# Editing an antibody against a PepSY domain protein

The target is a PepSY domain-containing protein from Alphaproteobacteria. The site lies mostly on β-strands, with neighbouring loops, and mixes charged, polar and hydrophobic side chains. The binder is an antibody Fv, and each chain is numbered sequentially.

Target sequence: MLRLATMLALVASPGLALLSPYYDSAEKITTILQDSAVAAALRQAPIGAVSNTDSFPDGADEWTVRTQDCDLVLRLNAVAPEGTGKITYSVEISTHCP

Starting design: VH: DVQLQESGPSLVKPSQTLSLTCSVTGDSGRIPHWSWIRKFPGNRLEYMGYVFNDGSTSYNPSLKSRISITRDTSKNQYYLDLNSVTTEDTATYYCANFSLHYWGQGTLVTVSA VL: DIVLTQSPATLSVTPGNSVSLSCRASQSIGNALHWYQQKSHESPRLLIKYTSDLLSGIPSRFSGSGSGTDFTLSINSVETEDFGMYFCQQHYSSPRTFGGGTKLEIK

Co-folded model of the target and the binder:
């Protein structure tokens, strides 16, 4: 499934580190699920689904996190690294869960 | 190249159930959720609800007792059932994805005796 | 439900001139405001998400701004293909709601 040598080469690329599509999506999902504002907005309820629901020309994505009580919608922004680091992601919550 | 097409009767009598089908072609196997929206005479749009790929739903509370949205994954089709219709349900009905990025062409349904 | 009030209801413009369409929310919705165009005999077309994020294939003469309760769709140098209805839509809280629309018509 994963080409480990490819991942290491992508991480070493100047200015940008590219992951395989599998690991890039895993990085995005991990960022969302570890975000403390997301957990707070969902009142730490059990997560039912995480879905990529839209994409934008600037490279940002729309994601939805489903719990029993709420479908939380957020924007996931790609953050360019300073220097030779890898791209990271930041979460911007769009919807309000009552 | 995702394409959506609504189908169903154009005329429904009051008190009957309005039933519509959304048929999806193109890259439809990757889109996990589908919405229904309607546009009343006078250009008022109402978001009706959606169904997720696990069969779970979310409905506009104004319609909760009357609406059912379902999916047949083997046919790539989504269904709207709206019970006990009145003339106030006359509208153009659209299917769309969750993000309202891809829309069907719409189908006008008239509720009339 | 969050009410979106669009103004003006009708806006008459000569092609080549610029316009601004207003959408006001009954409560703060952050940036969760989206804009659609609907031309005669067509389905709605998503133009802008999250106040200012222009979708692929939408001409750069369209732009969006605002936050909280006050939002604006701007069209620089209106072209004849731009005439039609414009709707704002919020997805800050359920149910999602739409504004009543602004009709953009030739002067």
């Amino acid at each position: 499934m994963l080409r480990l040598a490819t991942m290491l080469a992508l991480v070493a690329s100047p200015g940008l580190a590219l992951l395989s599509p599998y690991y890039d999506s895993a990085e995005k999902i991990t960022t969302i699920l570890q975000d403390s504002a997301v957990a707070a907005a969902l009142r730490q309820a059990p997560i039912g689904a995480v879905s990529n629901t839209d994409s934008f020309p600037d490279g940002a994505d729309e994601w939805t996190v489903r719990t029993q009580d709420c479908d939380l919608v957020l924007r996931l922004n790609a953050v360019a690294p300073e220097g030779t680091g890898k791209i990271t992601y930041s979460v911007e919550i769009s919807t309000h869960c009552p | 190249d995702v394409q959506l097409q609504e189908s169903g009767p154009s005329l429904v009598k009051p008190s009957q159930t309005l039933s519509l089908t959304c048929s999806v072609t193109g890259d439809s196997g990757r889109i996990p959720h589908w919405s229904w929206i309607r546009k009343f005479p006078g250009n008022r749009l109402e978001y009706m609800g959606y169904v997720f790929n696990d069969g779970s739903t979310s409905y506009n509370p104004s319609l909760k007792s009357r609406i059912s949205i379902t999916r047949d994954t083997s046919k790539n089709q989504y269904y709207l059932d709206l019970n006990s219709v009145t003339t106030e349900d006359t509208a153009t009905y659209y299917c769309a994805n969750f993000s309202l990025h891809y829309w069907g062409q719409g189908t006008l349904v008239t509720v009339s005796a | 439900d969050i009410v979106l009030t669009q103004s003006p209801a009708t806006l008459s413009v000569t092609p080549g001139n610029s316009v601004s369409l207003s959408c006001r929310a009954s409560q703060s919705i952050g940036n969760a405001l989206h804009w659609y165009q609907q031309k005669s005999h067509e389905s709605p077309r998503l133009l802008i998400k999250y106040t200012s994020d222009l979708l692929s294939g939408i001409p750069s003469r369209f732009s969006g701004s605002g936050s909280g309760t006050d939002f604006t769709l701007s069209i620089n140098s209106v072209e004849t293909e731009d005439f039609g209805m414009y709707f704002c839509q919020q997805h800050y809280s359920s149910p999602r709601t739409f504004g009543g629309g602004t009709k953009l018509e030739i002067k």

Every structure and binding change here is a computational prediction, not an observation.

## Step 1: heavy-chain S56R, light-chain L54F and Y92N

Q: Heavy-chain Ser56 hydrogen-bonds to target Arg66, and light-chain Leu54 grazes target Pro57. Light-chain Tyr92 rests against target His96, and their backbones share a hydrogen bond. Would this variant be predicted to bind better or worse than the starting design?

A: Worse. Arg56 bonds to target Asp71 and the Thr67 backbone, but lies against the positive target Arg66, which may offset those gains. Phe54 still only grazes the target. Asn92 keeps the backbone bond and adds one to target Ser94, but loses the packing. No single edit can be blamed.

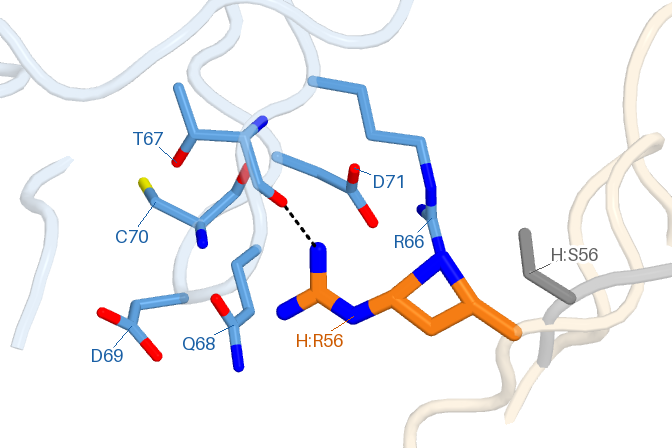
Heavy-chain S56R beside target Arg66 through Asp71, with the old side chain gray, the new one orange and target residues blue. Throughout, dashed lines are the polar contacts of just the one model drawn; some don't hold up in repeat predictions, and the text doesn't count them.

## Step 2: light-chain Y92L

Q: Tyr92, in CDR-L3, both packs and bonds with target His96. Is leucine predicted to harm or help the complex?

A: It is very harmful, and the model finds no reliable pose. Leucine may be a poor substitute for a flat ring against histidine.

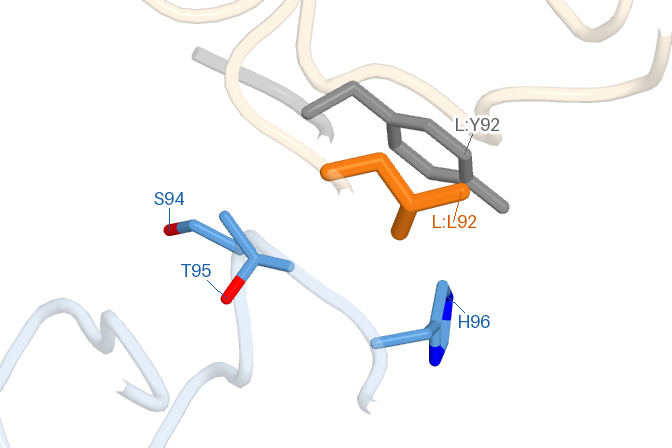
Light-chain Y92L near target Ser94, Thr95 and His96.

## Step 3: heavy-chain F52I and light-chain Y50N

Q: Heavy-chain Phe52 leans on target Arg66. Light-chain Tyr50 lies against target Phe56, Glu62, Arg75 and Ser94, and hydrogen-bonds to Glu62. What is the predicted binding outcome?

A: A large reduction, with no dependable placement. Losing two aromatic rings probably removes too much contact surface, though their shares cannot be separated.

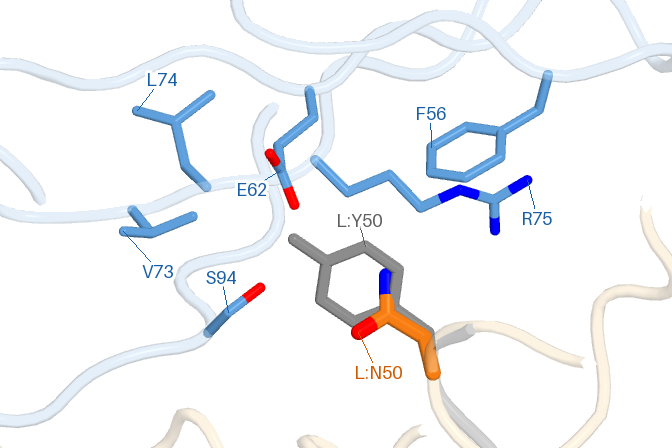
Light-chain Y50N, laid onto the earlier design's pose, near target Phe56, Glu62, Arg75 and Ser94.

## Step 4: light-chain Y92I

Q: Does isoleucine in place of Tyr92, the partner of target His96, compromise predicted recognition?

A: Yes, severely, and the pose becomes uncertain. As with leucine, greasy bulk seems unable to replace the ring.

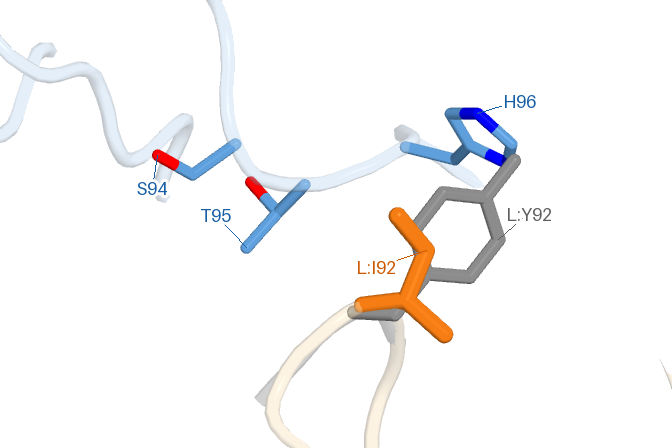
Light-chain Y92I near target Ser94, Thr95 and His96.

## Step 5: light-chain L54V

Q: Leu54, in CDR-L2, only brushes target Pro57. Is the variant expected to bind better or worse than the best design so far?

A: About the same, so the edit is not kept. Valine brushes that proline too, and light-chain Asp53 now packs against target Phe56. Position 54 probably lies too far out to matter much.

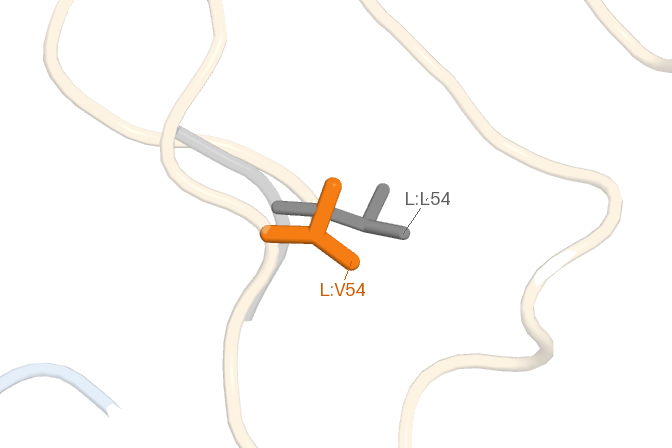
Light-chain L54V, with no target residue close enough to be drawn.

## Step 6: heavy-chain F98H and light-chain Y92N

Q: Heavy-chain Phe98, in CDR-H3, covers target Thr53 and Val73, while light-chain Tyr92 meets target His96. Is this pair harmful or helpful in the model?

A: Very harmful, leaving no trustworthy pose. Y92N still allowed one in step 1, which casts suspicion on polar histidine facing a largely nonpolar patch, without isolating it.

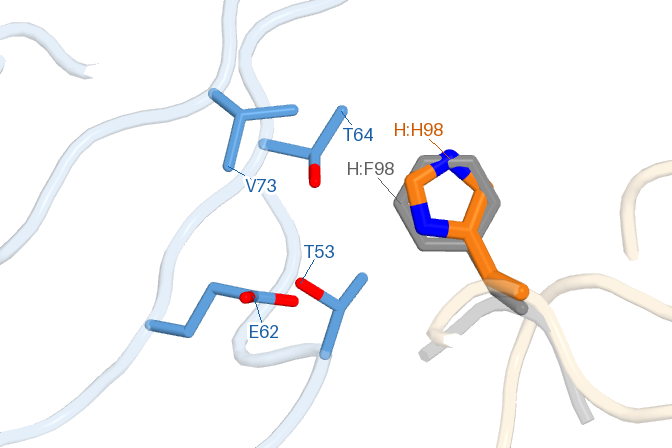
Heavy-chain F98H near target Thr53, Glu62, Thr64 and Val73.

## Step 7: heavy-chain S56Q and F98Q

Q: Ser56 bonds to target Arg66, and Phe98 sits on target Thr53 and Val73. What is the computed binding outcome of two glutamines?

A: A reduction. Gln56 hardly reaches target Arg66, although heavy-chain Asp54 forms a salt bridge there. Gln98 keeps target Thr53 but loses Val73, and heavy-chain Ser99 loses its bond to that threonine's backbone. Reduced hydrophobic packing is a plausible cause.

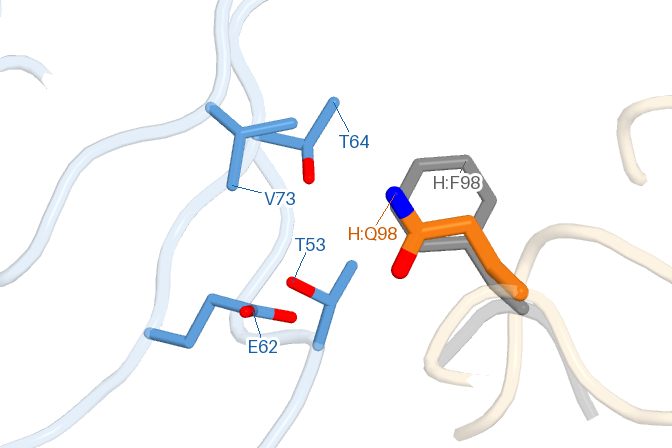
Heavy-chain F98Q near target Thr53, Glu62, Thr64 and Val73.

## Step 8: light-chain A32S and H91L

Q: Ala32 grazes target Ser94, and His91 packs against target Thr95. Do these edits compromise modelled recognition?

A: No, it is essentially unaffected, and the starting design stays. Ser32 bonds to the target Ser94 backbone, while Leu91 makes only glancing contact. Light-chain Lys49 trades salt bridges with target Asp54 and Glu62 for one with Asp58. Gains and losses appear to cancel.

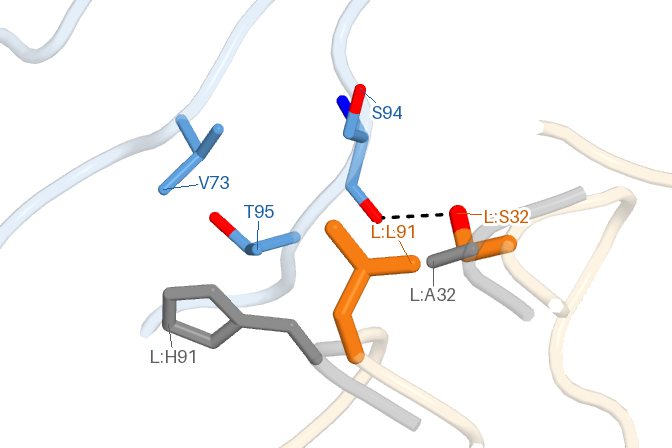
Light-chain H91L and A32S near target Val73, Ser94 and Thr95.

## Step 9: heavy-chain P32K and H101R

Q: Pro32, in CDR-H1, has no stable contact, and His101, in CDR-H3, hydrogen-bonds to target Asp54. Is predicted binding better or worse than for the best design so far?

A: Better, and both edits are carried forward. Arg101 forms a salt bridge with target Asp54 and bonds to the Ser55 backbone, while Lys32 just skims target Ser51. Heavy-chain Phe98 gains target Thr64, though heavy-chain Ser99 loses its backbone partner. A long, positive side chain suits this acidic spot and is the likelier contributor, but neither edit is tested alone.

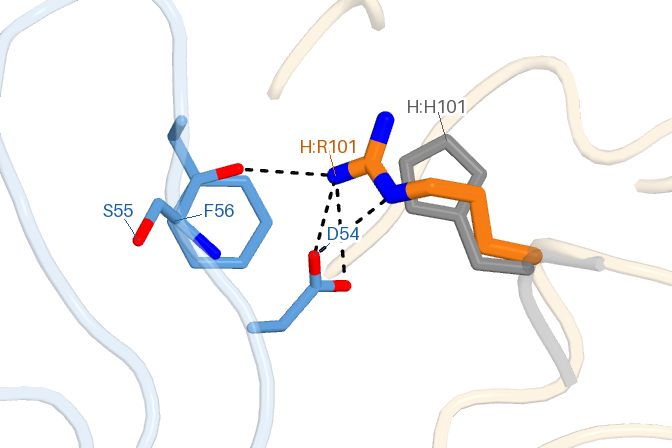
Heavy-chain H101R beside target Asp54, Ser55 and Phe56.

## Step 10: heavy-chain F98P and light-chain L54I

Q: Heavy-chain Phe98 now spans target Thr53, Thr64 and Val73, and light-chain Leu54 grazes target Pro57. Are these edits predicted to harm or help?

A: They harm greatly, and the antibody cannot be placed with confidence. Proline removes the aromatic ring and constrains the loop, making it the likelier cause, especially as valine is tolerated at light-chain 54.

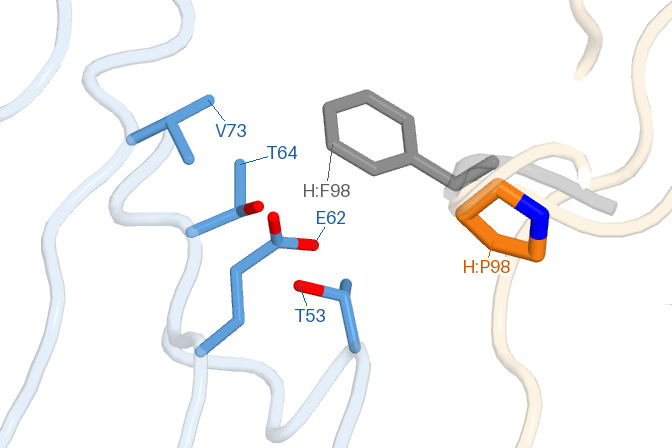
Heavy-chain F98P near target Thr53, Glu62, Thr64 and Val73.

## Step 11: light-chain Y50L

Q: Tyr50, in CDR-L2, contacts target Phe56, Glu62 and Ser94, with a hydrogen bond to Glu62. What binding outcome is expected from leucine?

A: No meaningful shift, and tyrosine stays. Leu50 packs against target Phe56 and Arg75, while light-chain Ala32 and Asp53 settle against target Ser94 and Phe56 respectively. The hydrogen bond seems dispensable when this packing remains.

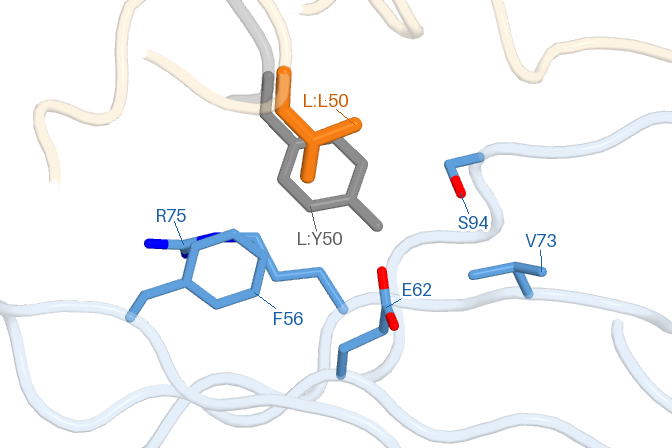
Light-chain Y50L among target Phe56, Glu62, Val73, Arg75 and Ser94.

## Step 12: heavy-chain H33V

Q: His33, in CDR-H1, lightly touches target Ser51, Thr53, Thr64, Arg66 and Asp71. Does valine compromise predicted recognition?

A: Yes. Val33 makes no lasting contact, and heavy-chain Phe52 leaves target Ala49, although the backbone of heavy-chain Thr57 bonds to target Arg66. Histidine's light touches may add up, filling a polar space that valine cannot.

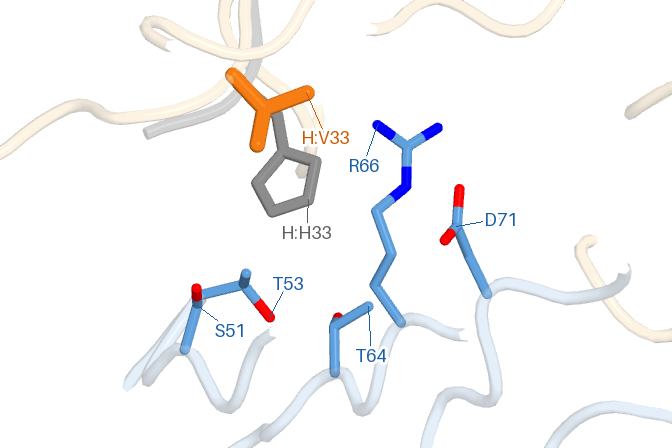
Heavy-chain H33V near target Ser51, Thr53, Thr64, Arg66 and Asp71.

## Step 13: heavy-chain S56G, light-chain Y50F and H91Y

Q: Heavy-chain Ser56 bonds to target Arg66. Light-chain Tyr50 contacts target Phe56, Glu62 and Ser94, and light-chain His91 meets target Thr95. Is predicted binding better or worse than for the best design so far?

A: Far worse. Gly56 scarcely contacts the arginine, and Phe50 retains only target Ser94. Tyr91 takes over the bond to target Glu62 and packs against Val73 and Thr95. Its bulk may push Phe50 off target Phe56, a contact that Leu50 preserves, but the cause is not isolated.

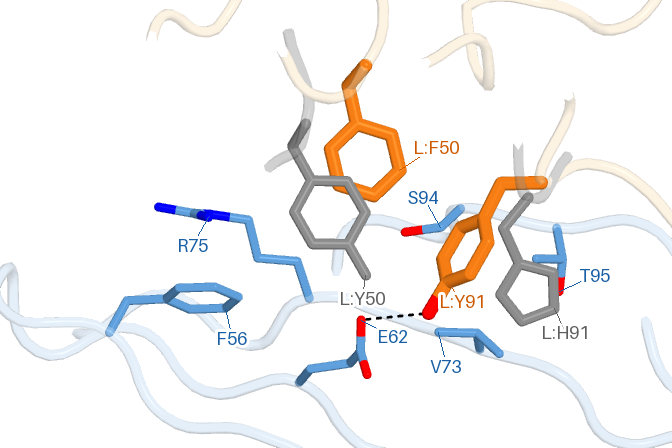
Light-chain Y50F and H91Y near target Phe56, Glu62, Val73, Ser94 and Thr95.

## Step 14: light-chain Y92V

Q: Tyr92 still lies against target His96, their backbones bonded. Is valine harmful or helpful to the modelled complex?

A: Very harmful, with no convincing pose. All three aliphatic replacements lose the pose while asparagine can retain it, suggesting that a flat or polar group matters here.

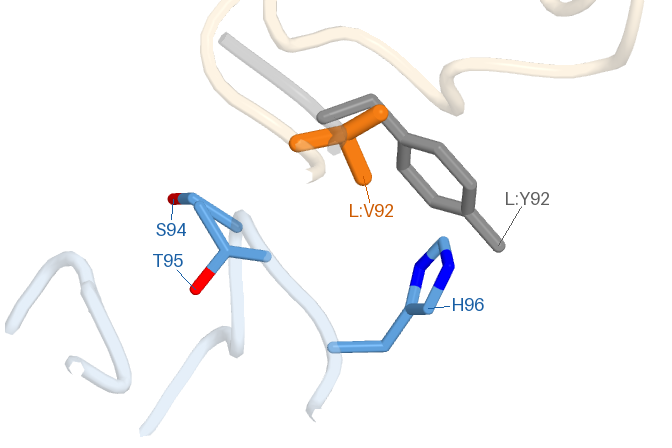
Light-chain Y92V near target Ser94, Thr95 and His96.

## Step 15: heavy-chain G29S, S56A and S58N

Q: Gly29 in CDR-H1 and Ser58 in CDR-H2 have no persistent contacts, while Ser56 bonds to target Arg66. What is the predicted binding outcome?

A: An improvement, and all three edits are kept. Asn58 hydrogen-bonds to target Asp71, Ala56 only skims target Arg66, and Ser29 remains out of contact. Heavy-chain Asp54 gains a salt bridge with that arginine. The new polar links may outweigh the losses, which include heavy-chain Phe52 on target Arg66, heavy-chain Arg101 to target Ser55 and light-chain Asn31 to target Glu92. Credit belongs to the set.

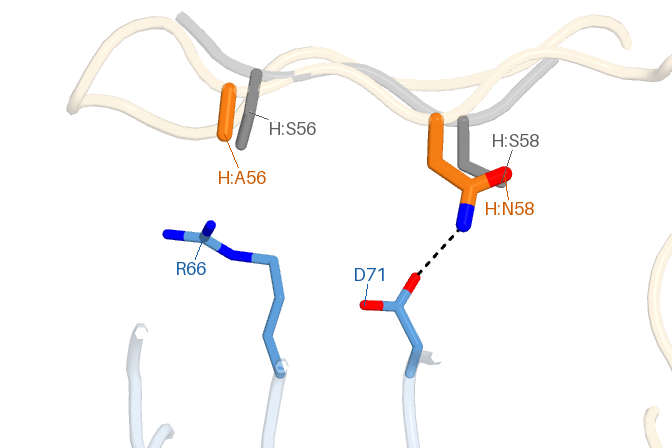
Heavy-chain S56A and S58N beside target Arg66 and Asp71.

## Step 16: light-chain D53T

Q: Asp53, in CDR-L2, forms a salt bridge with target Arg75. Does threonine compromise predicted recognition?

A: No, recognition improves, and the edit is kept. Thr53 hydrogen-bonds to target Arg75 and packs against Phe56. The Phe52, Arg101 and Asn31 contacts lost in step 15 return, though light-chain Lys49 loses its bridge to target Asp54. Threonine offers a hydroxyl and a methyl to this mixed surface, and probably also benefits from carrying no negative charge near target Asp58.

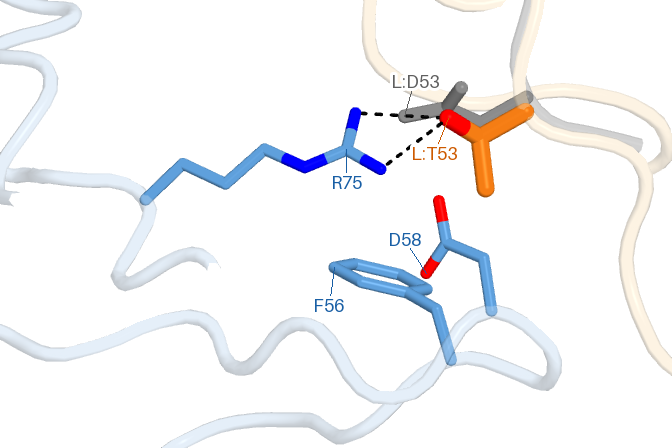
Light-chain D53T beside target Phe56, Asp58 and Arg75.

## The resulting design

The best design overall carries heavy-chain G29S, P32K, S56A, S58N and H101R, plus light-chain D53T. It is predicted to bind far better than the start, with a confidently modelled interface.

Final design: VH: DVQLQESGPSLVKPSQTLSLTCSVTGDSSRIKHWSWIRKFPGNRLEYMGYVFNDGATNYNPSLKSRISITRDTSKNQYYLDLNSVTTEDTATYYCANFSLRYWGQGTLVTVSA VL: DIVLTQSPATLSVTPGNSVSLSCRASQSIGNALHWYQQKSHESPRLLIKYTSTLLSGIPSRFSGSGSGTDFTLSINSVETEDFGMYFCQQHYSSPRTFGGGTKLEIK

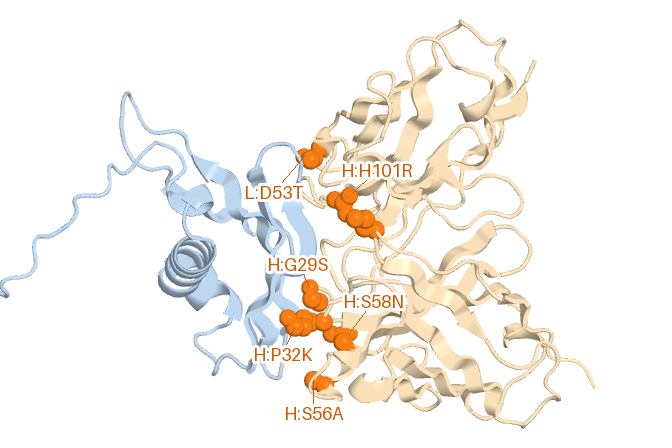
The whole final complex, with the target pale blue, the binder pale orange and side chains that differ from the start as orange spheres.

## What this target wants

The predictions favor tyrosine at light-chain 92 against target His96, and phenylalanine at heavy-chain 98 over target Thr53, Thr64 and Val73, although that position is only edited alongside others. They also favor keeping histidine at heavy-chain 33.

Target Phe56 is best covered by tyrosine or leucine at light-chain 50, with neutral threonine at 53 also reaching target Arg75. On the heavy chain, the favored combinations place Arg101 at target Asp54, Tyr50 and Asn58 at target Asp71, and Phe52 and Asp54 at target Arg66, with a small alanine at 56.

The predictions argue against aliphatic residues at light-chain 92 and valine at heavy-chain 33. Less directly, they discourage polar residues or proline at heavy-chain 98, a positive charge beside target Arg66, and edits that pull light-chain 50 away from target Phe56.